Q: The target is the mite allergen Blo t 21, from Blomia tropicalis: LPVSNDNFRHEFDHMIVNTATQRFHEIEKFLLHITHEVDDLEKTGNKDEKARLLRELTVSEAFIEGSRGYFQRELKRTDLDLLEKFNFEAALATGDLLLKDLKALQKRVQDSE

The starting binder is an antibody Fv: VH: QVQLVQSGAEVKKPGASVKVSCKASGYDDFVDIIHWVRQAPGQGLEWMGYIYLNNGKTKYNEKFRGKATMTSDTSASTAYMELSSLRSDDTAVYYCARLKVEELALGYWGQGTTVTVSS VL: DIVMTQSPSTLSASVGDRVTITCKASQDIFDYVAWYQQKPGKAPKLLISDASNLQSGVPSRFSGSGSGTEFTLTISSLQPDDFATYFCQQNLTRVLTFGQGTKLEIK

The two are predicted to dock like this:
Amino acid sequence: LPVSNDNFRHEFDHMIVNTATQRFHEIEKFLLHITHEVDDLEKTGNKDEKARLLRELTVSEAFIEGSRGYFQRELKRTDLDLLEKFNFEAALATGDLLLKDLKALQKRVQDSE
Amino acid sequence: QVQLVQSGAEVKKPGASVKVSCKASGYDDFVDIIHWVRQAPGQGLEWMGYIYLNNGKTKYNEKFRGKATMTSDTSASTAYMELSSLRSDDTAVYYCARLKVEELALGYWGQGTTVTVSS
Amino acid sequence: DIVMTQSPSTLSASVGDRVTITCKASQDIFDYVAWYQQKPGKAPKLLISDASNLQSGVPSRFSGSGSGTEFTLTISSLQPDDFATYFCQQNLTRVLTFGQGTKLEIK
Repeated sequence: LPVSNDNFRHEFDHMIVNTATQRFHEIEKFLLHITHEVDDLEKTGNKDEKARLLRELTVSEAFIEGSRGYFQRELKRTDLDLLEKFNFEAALATGDLLLKDLKALQKRVQDSE
Repeated sequence: QVQLVQSGAEVKKPGASVKVSCKASGYDDFVDIIHWVRQAPGQGLEWMGYIYLNNGKTKYNEKFRGKATMTSDTSASTAYMELSSLRSDDTAVYYCARLKVEELALGYWGQGTTVTVSS
Repeated sequence: DIVMTQSPSTLSASVGDRVTITCKASQDIFDYVAWYQQKPGKAPKLLISDASNLQSGVPSRFSGSGSGTEFTLTISSLQPDDFATYFCQQNLTRVLTFGQGTKLEIK
């Protein structure tokens, strides 16, 4: 059977975008939860909570930035169809928004006393 | 399986430059953060910085800013570190290592590249 | 920067001994410590993460403990294969800092 790498690649690309969308959704939910904890930190100044939140935000940042990097790499391909390109661009844009929200939380945590 | 394969040993004269490569292989690599660590002869491990393989974003240990330049070739899954204006005290083994993100620990290491700087 | 101080710098022990290596952090790092083993001419190998989490394939005679500013790596019954240098590392953030190392010599 003449099964091309292109057909497998397109199915894989769809799975990758779906996986990234689920991951970003989970990170978004996490950031909403952590926002409450940052609000509490700003009131209490608890050093243990500050350190814990910084660590958790650092792990999330690595996932967001690494995923954005992957989509930036994939968008340089010349074999993407219009739907694949749109999906990768949408995923990248979602990652950009999440990273912006994360960095704002990082600054709030870093600035707390 | 994650593997990091580094370029071969280099012997250089003072004032020259050297570029060490680190080719990452493994499957499903969304997050691929490569750290560089040096070890001078008889000395401990010294963190130099990291690079996100897929978009080239970096962070340097300030001690090495200006000495080391980290880059990536995203199409080749390869990280590079260039050392400029080499001095004899740049003689060391240079390792690349991949971060295990959930643990923020260096779980996978290249074999090391020995750079010798001598007159 | 967070400074990690190991002790002792060199440790001589016999096969079968219980060996303990200590690492102190300059500030509270909770349990965010990793331990590495390095044999001569080889890359470091991750043994333990999060102070006590043993990595897959590492012999059960290795264990880690501690929190806050003091951490230990213990080898419960030293084997000839354990001749190596051991490093602790703080990983509270991605700005990593290693201890200076402990050379374990087997007699």

Where does it sit?

A: On a helical face, mainly along target residues Asp48 to Arg73. All structures and binding outcomes here are computational estimates, not measurements. Numbering is sequential along each chain. Binder residues are marked heavy or light, and unmarked residues are the target's.

Q: Heavy Ile33, in CDR-H1, only grazes Ala62. Is heavy Ile33Phe positive, negative or null for affinity?

A: Negative, by prediction, so the start remains the running best. No reliable pose emerges; the ring may fit poorly among its present neighbours.

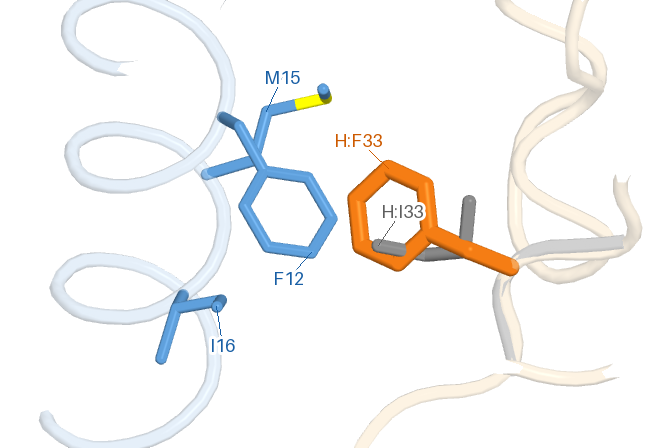
Heavy Ile33Phe is shown with the old binder overlaid on the new pose, the old side chain gray, the new orange, and target Phe12, Met15 and Ile16 blue. In every panel, a dashed line is a polar contact in that particular model; some don't hold up in repeat predictions, and the text doesn't count them.

Q: Heavy Val31, in the same loop, rests against Phe63 and Gly66. Does heavy Val31Ser weaken binding?

A: Yes, predicted binding is far weaker, with no dependable pose. A small polar group probably suits this nonpolar patch badly.

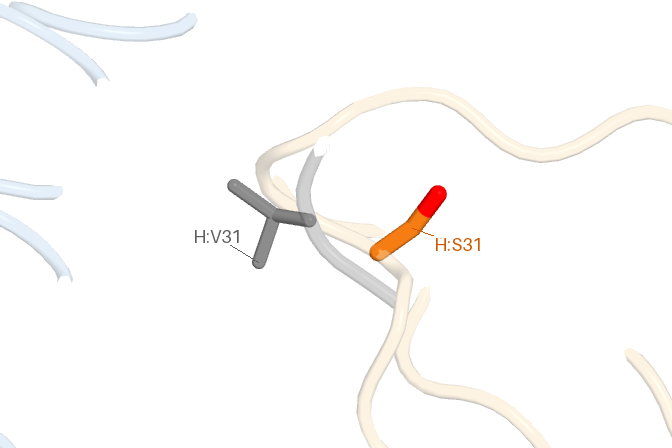
Heavy Val31Ser is overlaid, with no target residue close enough to draw.

Q: Light Phe30, in CDR-L1, lies against Asp48 and Ala51. Is light Phe30Gly likely to gain or lose affinity?

A: It is expected to lose affinity, and its placement is uncertain. Glycine removes the packing surface and may loosen the loop.

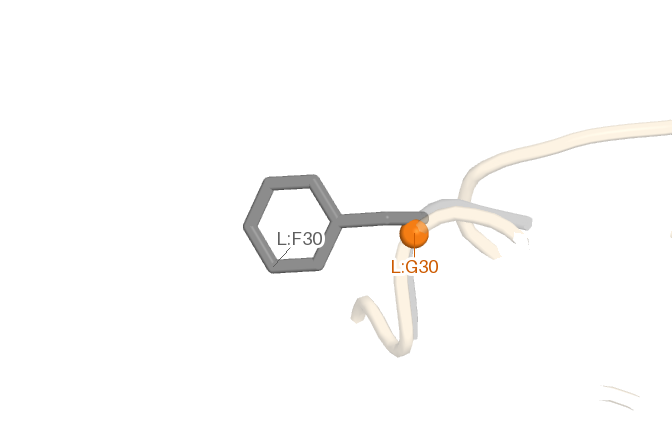
Light Phe30Gly is overlaid, with no target residue in drawing range.

Q: In CDR-H3, heavy Glu102 touches Phe63, and heavy Leu104 touches Arg55 and Thr58. Light Arg94, in CDR-L3, forms a salt bridge with Glu61. How do heavy Glu102Val, heavy Leu104Tyr and light Arg94Ile rate together?

A: Negative, the predictions suggest. No pose is trustworthy, and the loss cannot be assigned to one mutation.

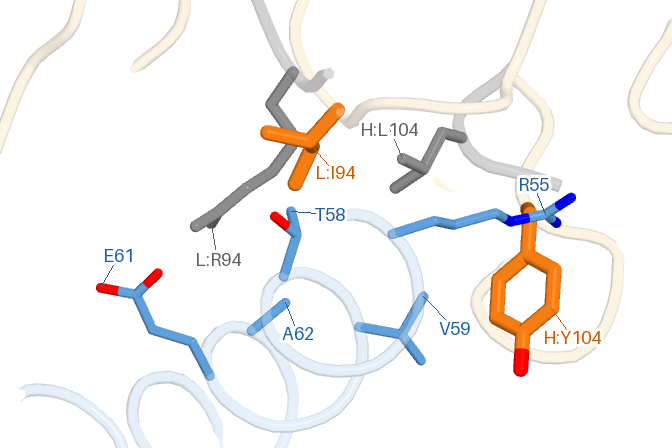
Heavy Leu104Tyr and light Arg94Ile appear with target Arg55, Thr58 and Glu61.

Q: Does light Arg94Phe alone, replacing that partner of Glu61, make a weaker binder?

A: No, a far stronger one by prediction, and it becomes the running best. The ring lies on Thr58, and heavy Phe30 gains contact with Thr19, though hydrogen bonds to Gln72 and Arg55 go. In this version of the loop, aromatic packing may seat the binder better than the salt bridge does.

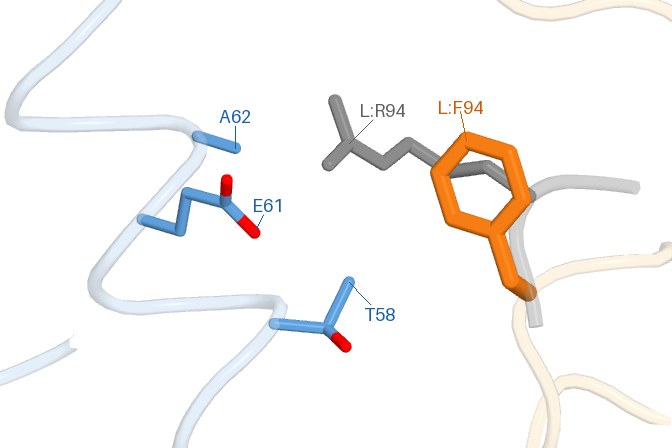
Light Arg94Phe appears with target Thr58, Glu61 and Ala62.

Q: Heavy Glu102 now pairs with Arg23. Would heavy Glu102Val gain or lose affinity?

A: Likely neither; predicted affinity holds, and glutamate stays. Valine touches Phe63 and makes a backbone hydrogen bond with Arg55, while heavy Asp29 takes over the Arg23 salt bridge, which may compensate.

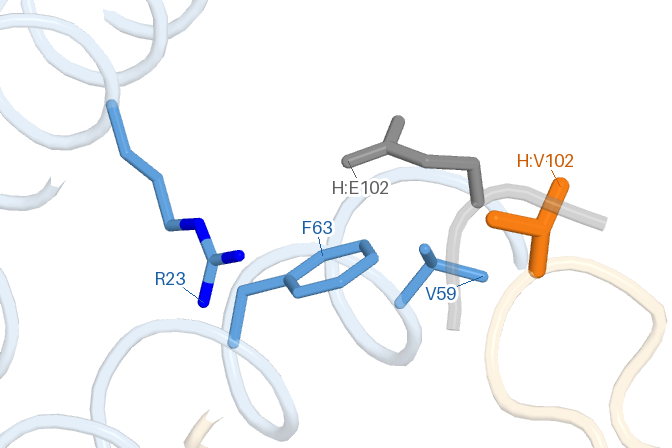
Heavy Glu102Val appears with target Arg23, Val59 and Phe63.

Q: Light Phe30 now touches Asp48 and Arg52. How does light Phe30Gly rate in this background?

A: Strongly negative in the predictions, again without a settled pose. The ring probably anchors this end of the interface.

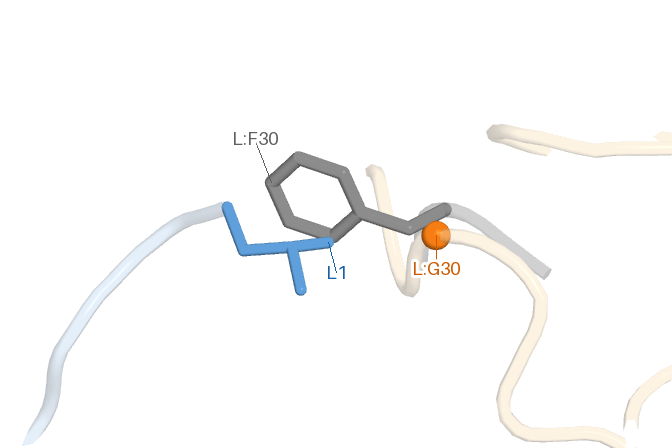
Light Phe30Gly is overlaid, with target Leu1.

Q: Heavy Ile33 skims Ala62, heavy Tyr52 in CDR-H2 covers Ala62, Glu65 and Gly66, and light Phe94 touches Thr58. Do heavy Ile33Phe, heavy Tyr52Asn and light Phe94Arg together weaken binding?

A: Yes, computed binding is far weaker. With no reliable pose, contacts cannot explain why.

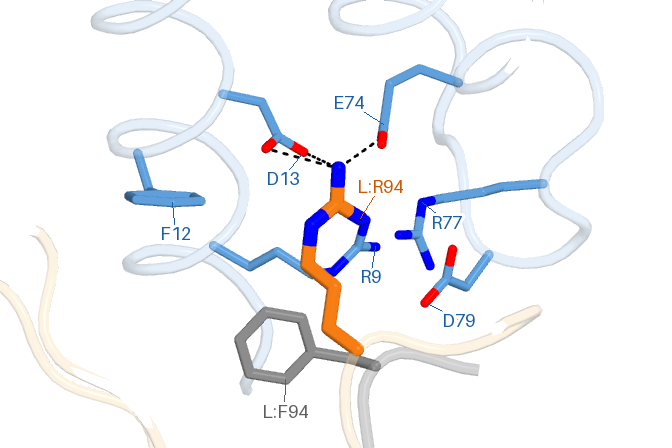
Light Phe94Arg is overlaid, with target residues including Arg9, Phe12 and Glu74.

Q: Heavy Tyr52 has those same partners, heavy Glu102 pairs with Arg23, and light Phe30 meets Asp48 and Arg52. Would combining heavy Tyr52Asn, heavy Glu102Val and light Phe30Gly gain or lose affinity?

A: A large loss is predicted, with uncertain placement. The glycine could suffice, given its effect alone.

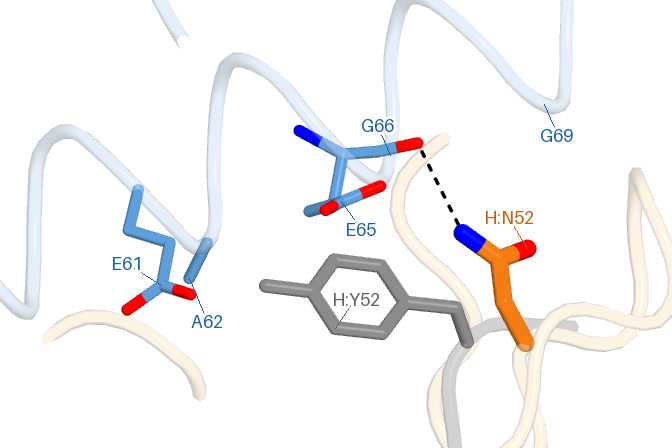
Heavy Tyr52Asn appears with target Ala62, Glu65 and Gly66.

Q: Heavy Tyr27, in CDR-H1, has no lasting contact with the target. Is heavy Tyr27Gln positive, negative or null?

A: Null, most likely, in the modelling, so tyrosine stays. Glutamine makes no lasting contact either, which may explain the tolerance.

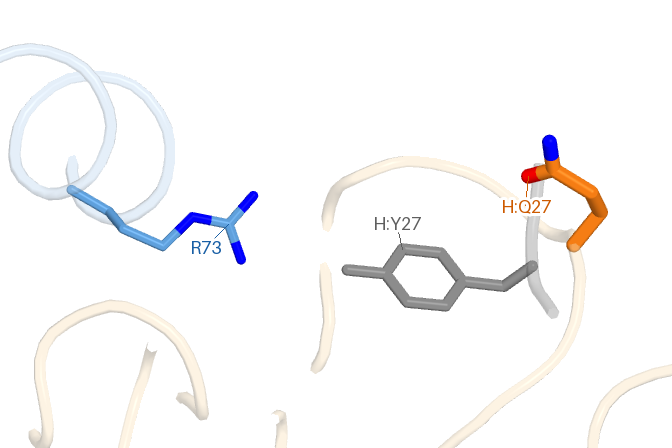
Heavy Tyr27Gln appears with target Arg73.

Q: Light Tyr32, in CDR-L1, leans on Arg55. Does light Tyr32Leu weaken binding?

A: Yes, it is predicted to. Leucine still reaches Arg55, but other contacts shift, with heavy Phe30 losing Thr19 and Ala20. A flat ring may support arginine better than a branched side chain does.

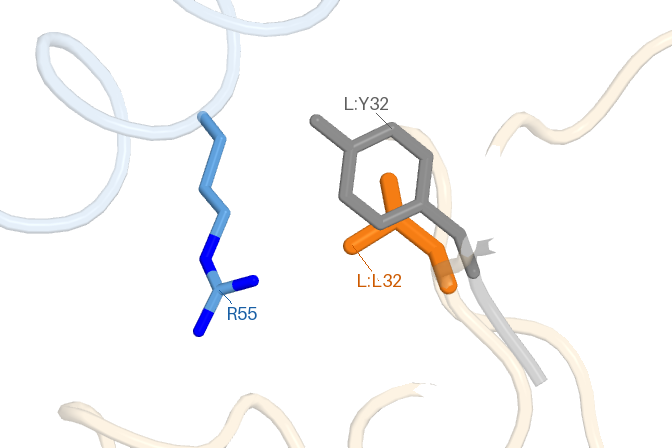
Light Tyr32Leu is overlaid, with target Arg55.

Q: Would heavy Tyr52Asn alone, replacing the ring over Ala62, Glu65 and Gly66, gain or lose affinity?

A: It is expected to lose a great deal, and no clear pose forms. Asparagine by itself probably leaves that stretch of helix uncovered.

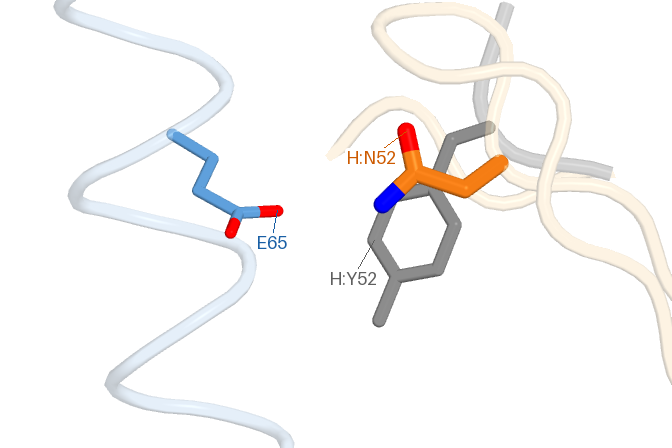
Heavy Tyr52Asn is overlaid, with target Glu65.

Q: Heavy Val31 touches Phe63 and Gly66, heavy Val101 in CDR-H3 brushes Val59, Ala62 and Phe63, and light Phe30 meets Asp48 and Arg52. How do heavy Val31Phe, heavy Val101Phe and light Phe30Asn rate together?

A: Strongly negative by prediction, with no dependable pose. Crowding near Phe63 and loss of the light-chain ring are both plausible, but this round cannot separate them.

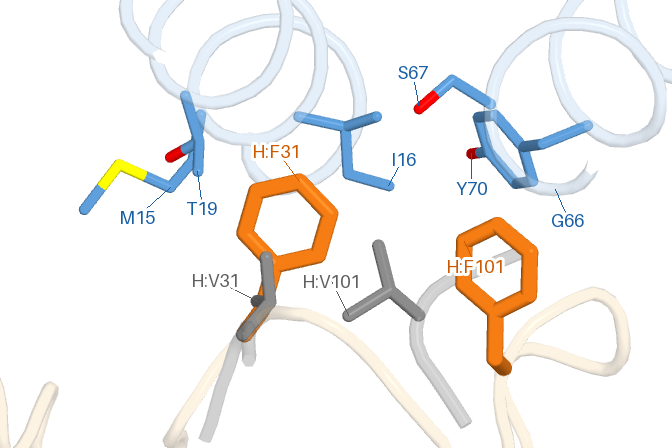
Heavy Val31Phe and heavy Val101Phe are overlaid, with target Ile16, Gly66 and Tyr70.

Q: Light Asn91, in CDR-L3, makes a backbone hydrogen bond with Arg55. Does light Asn91Ser make a weaker binder?

A: No, a stronger one in the predictions, and it joins light Phe94 in the running best. The bond persists, heavy Glu102 adds a backbone hydrogen bond with Arg55, and heavy Leu104 reaches Thr58. The smaller side chain may let CDR-H3 settle closer.

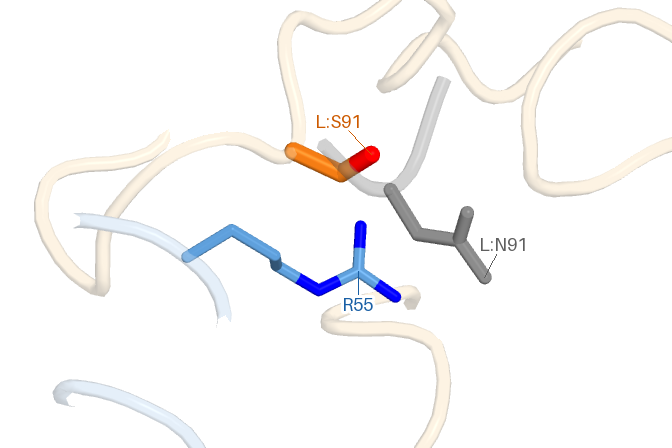
Light Asn91Ser appears with target Arg55.

Q: Light Phe94 now touches Thr58 and Ala62. Would light Phe94Arg gain or lose affinity?

A: Likely neither; computed affinity holds, and phenylalanine stays. Arginine keeps the Thr58 contact and restores the Glu61 salt bridge. The ring's earlier advantage apparently fades once light Ser91 is present.

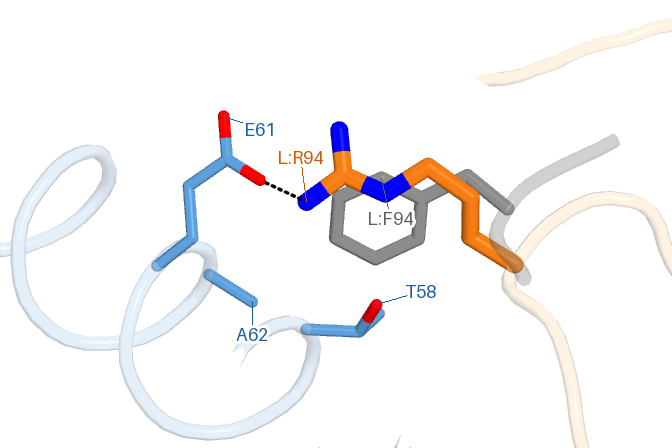
Light Phe94Arg appears with target Thr58, Glu61 and Ala62.

Q: Heavy Ile33 now rests on Ala62, heavy Tyr52 on Ala62, Glu65 and Gly66, and light Phe94 on Thr58 and Ala62. How do heavy Ile33Phe, heavy Tyr52Asn and light Phe94Arg rate here?

A: Slightly positive by prediction, and all three enter the running best. Heavy Phe33 covers Ala62, Glu65 and Gly66, and heavy Asn52 hydrogen-bonds to the Glu65 backbone. Light Arg94 pairs with Glu61 and Glu65, while heavy Lys57 loses its Glu65 salt bridge.

The new ring seems to fill the space tyrosine vacates, which could explain why each heavy mutation fares poorly alone. Yet the same trio ranks far worse with light Asn91, so the exchange appears to depend on light Ser91.

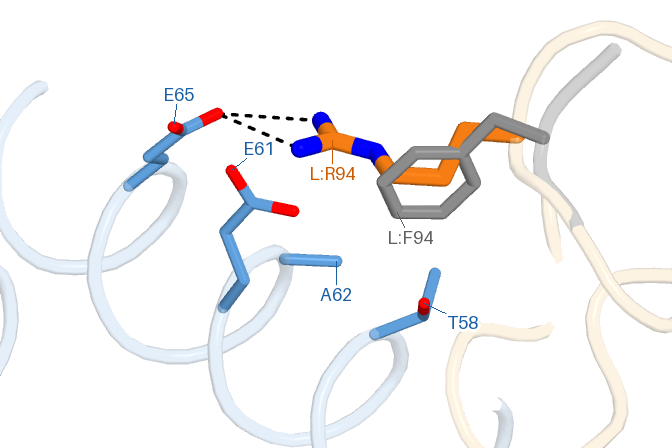
Light Phe94Arg appears with target Thr58, Glu61, Ala62 and Glu65.

Q: Heavy Glu102 engages Arg23 and Arg55, light Phe30 touches Asp48 and Arg52, and light Ser91 bonds with Arg55. Do heavy Glu102Phe, light Phe30Gly and light Ser91Ala together weaken binding?

A: Yes, predicted binding is far weaker, and the pose changes. Heavy Phe102 lies against Phe63, Gly66, Ser67 and Tyr70, but neither mutated light residue keeps a steady contact. The new packing probably cannot replace the lost interactions, though no mutation is isolated.

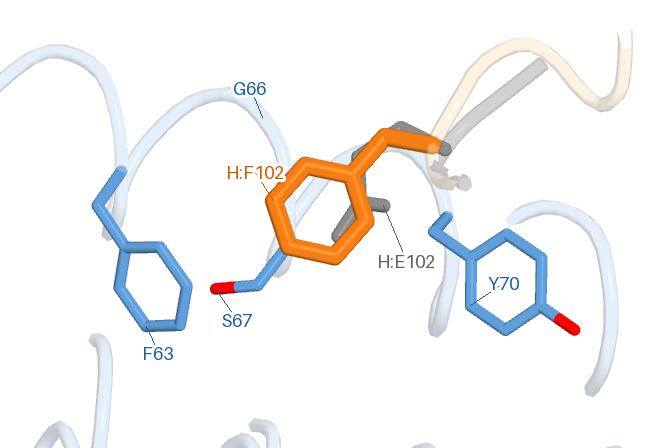
Heavy Glu102Phe is overlaid, with target Phe63, Gly66, Ser67 and Tyr70.

Q: Which design ranks best overall?

A: The one carrying heavy Ile33Phe, heavy Tyr52Asn and light Asn91Ser, with light Arg94 as in the start. Its interface is confidently modelled, and its predicted binding is far better than the start's.

Its sequence is: VH: QVQLVQSGAEVKKPGASVKVSCKASGYDDFVDFIHWVRQAPGQGLEWMGYINLNNGKTKYNEKFRGKATMTSDTSASTAYMELSSLRSDDTAVYYCARLKVEELALGYWGQGTTVTVSS VL: DIVMTQSPSTLSASVGDRVTITCKASQDIFDYVAWYQQKPGKAPKLLISDASNLQSGVPSRFSGSGSGTEFTLTISSLQPDDFATYFCQQSLTRVLTFGQGTKLEIK

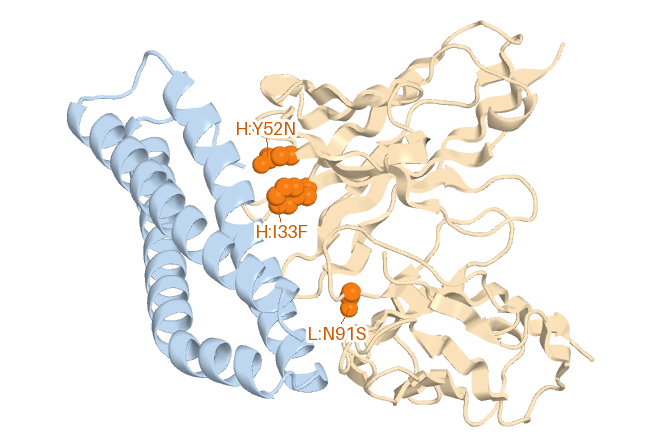
The whole complex shows the target in pale blue, the binder in pale orange and side chains that differ from the start as orange spheres.

Q: What does this target want from a binder?

A: The predictions favor one aromatic ring over Ala62, Glu65 and Gly66, where small target side chains leave the helix accessible. Heavy Tyr52 can supply it, as can heavy Phe33 alongside heavy Asn52 and light Ser91. They also favor compact, nonpolar heavy Val31 against Phe63, and rings at light positions 30 and 32, against Asp48, Arg52 and Arg55.

Small light Ser91 is preferred near Arg55, which is held by backbone hydrogen bonds and a salt bridge from light Asp50. With that serine, light position 94 accepts either phenylalanine for packing or arginine for pairing with Glu61. Heavy Phe30 packs broadly, including on Ile16, Phe63 and Tyr70, though no round varies it or light Asp50. Heavy position 27 tolerates glutamine, and heavy position 102 valine.

The predictions argue against stripping the CDR-L1 rings, putting serine at heavy position 31, or adding or removing the central ring without a matching change beside it.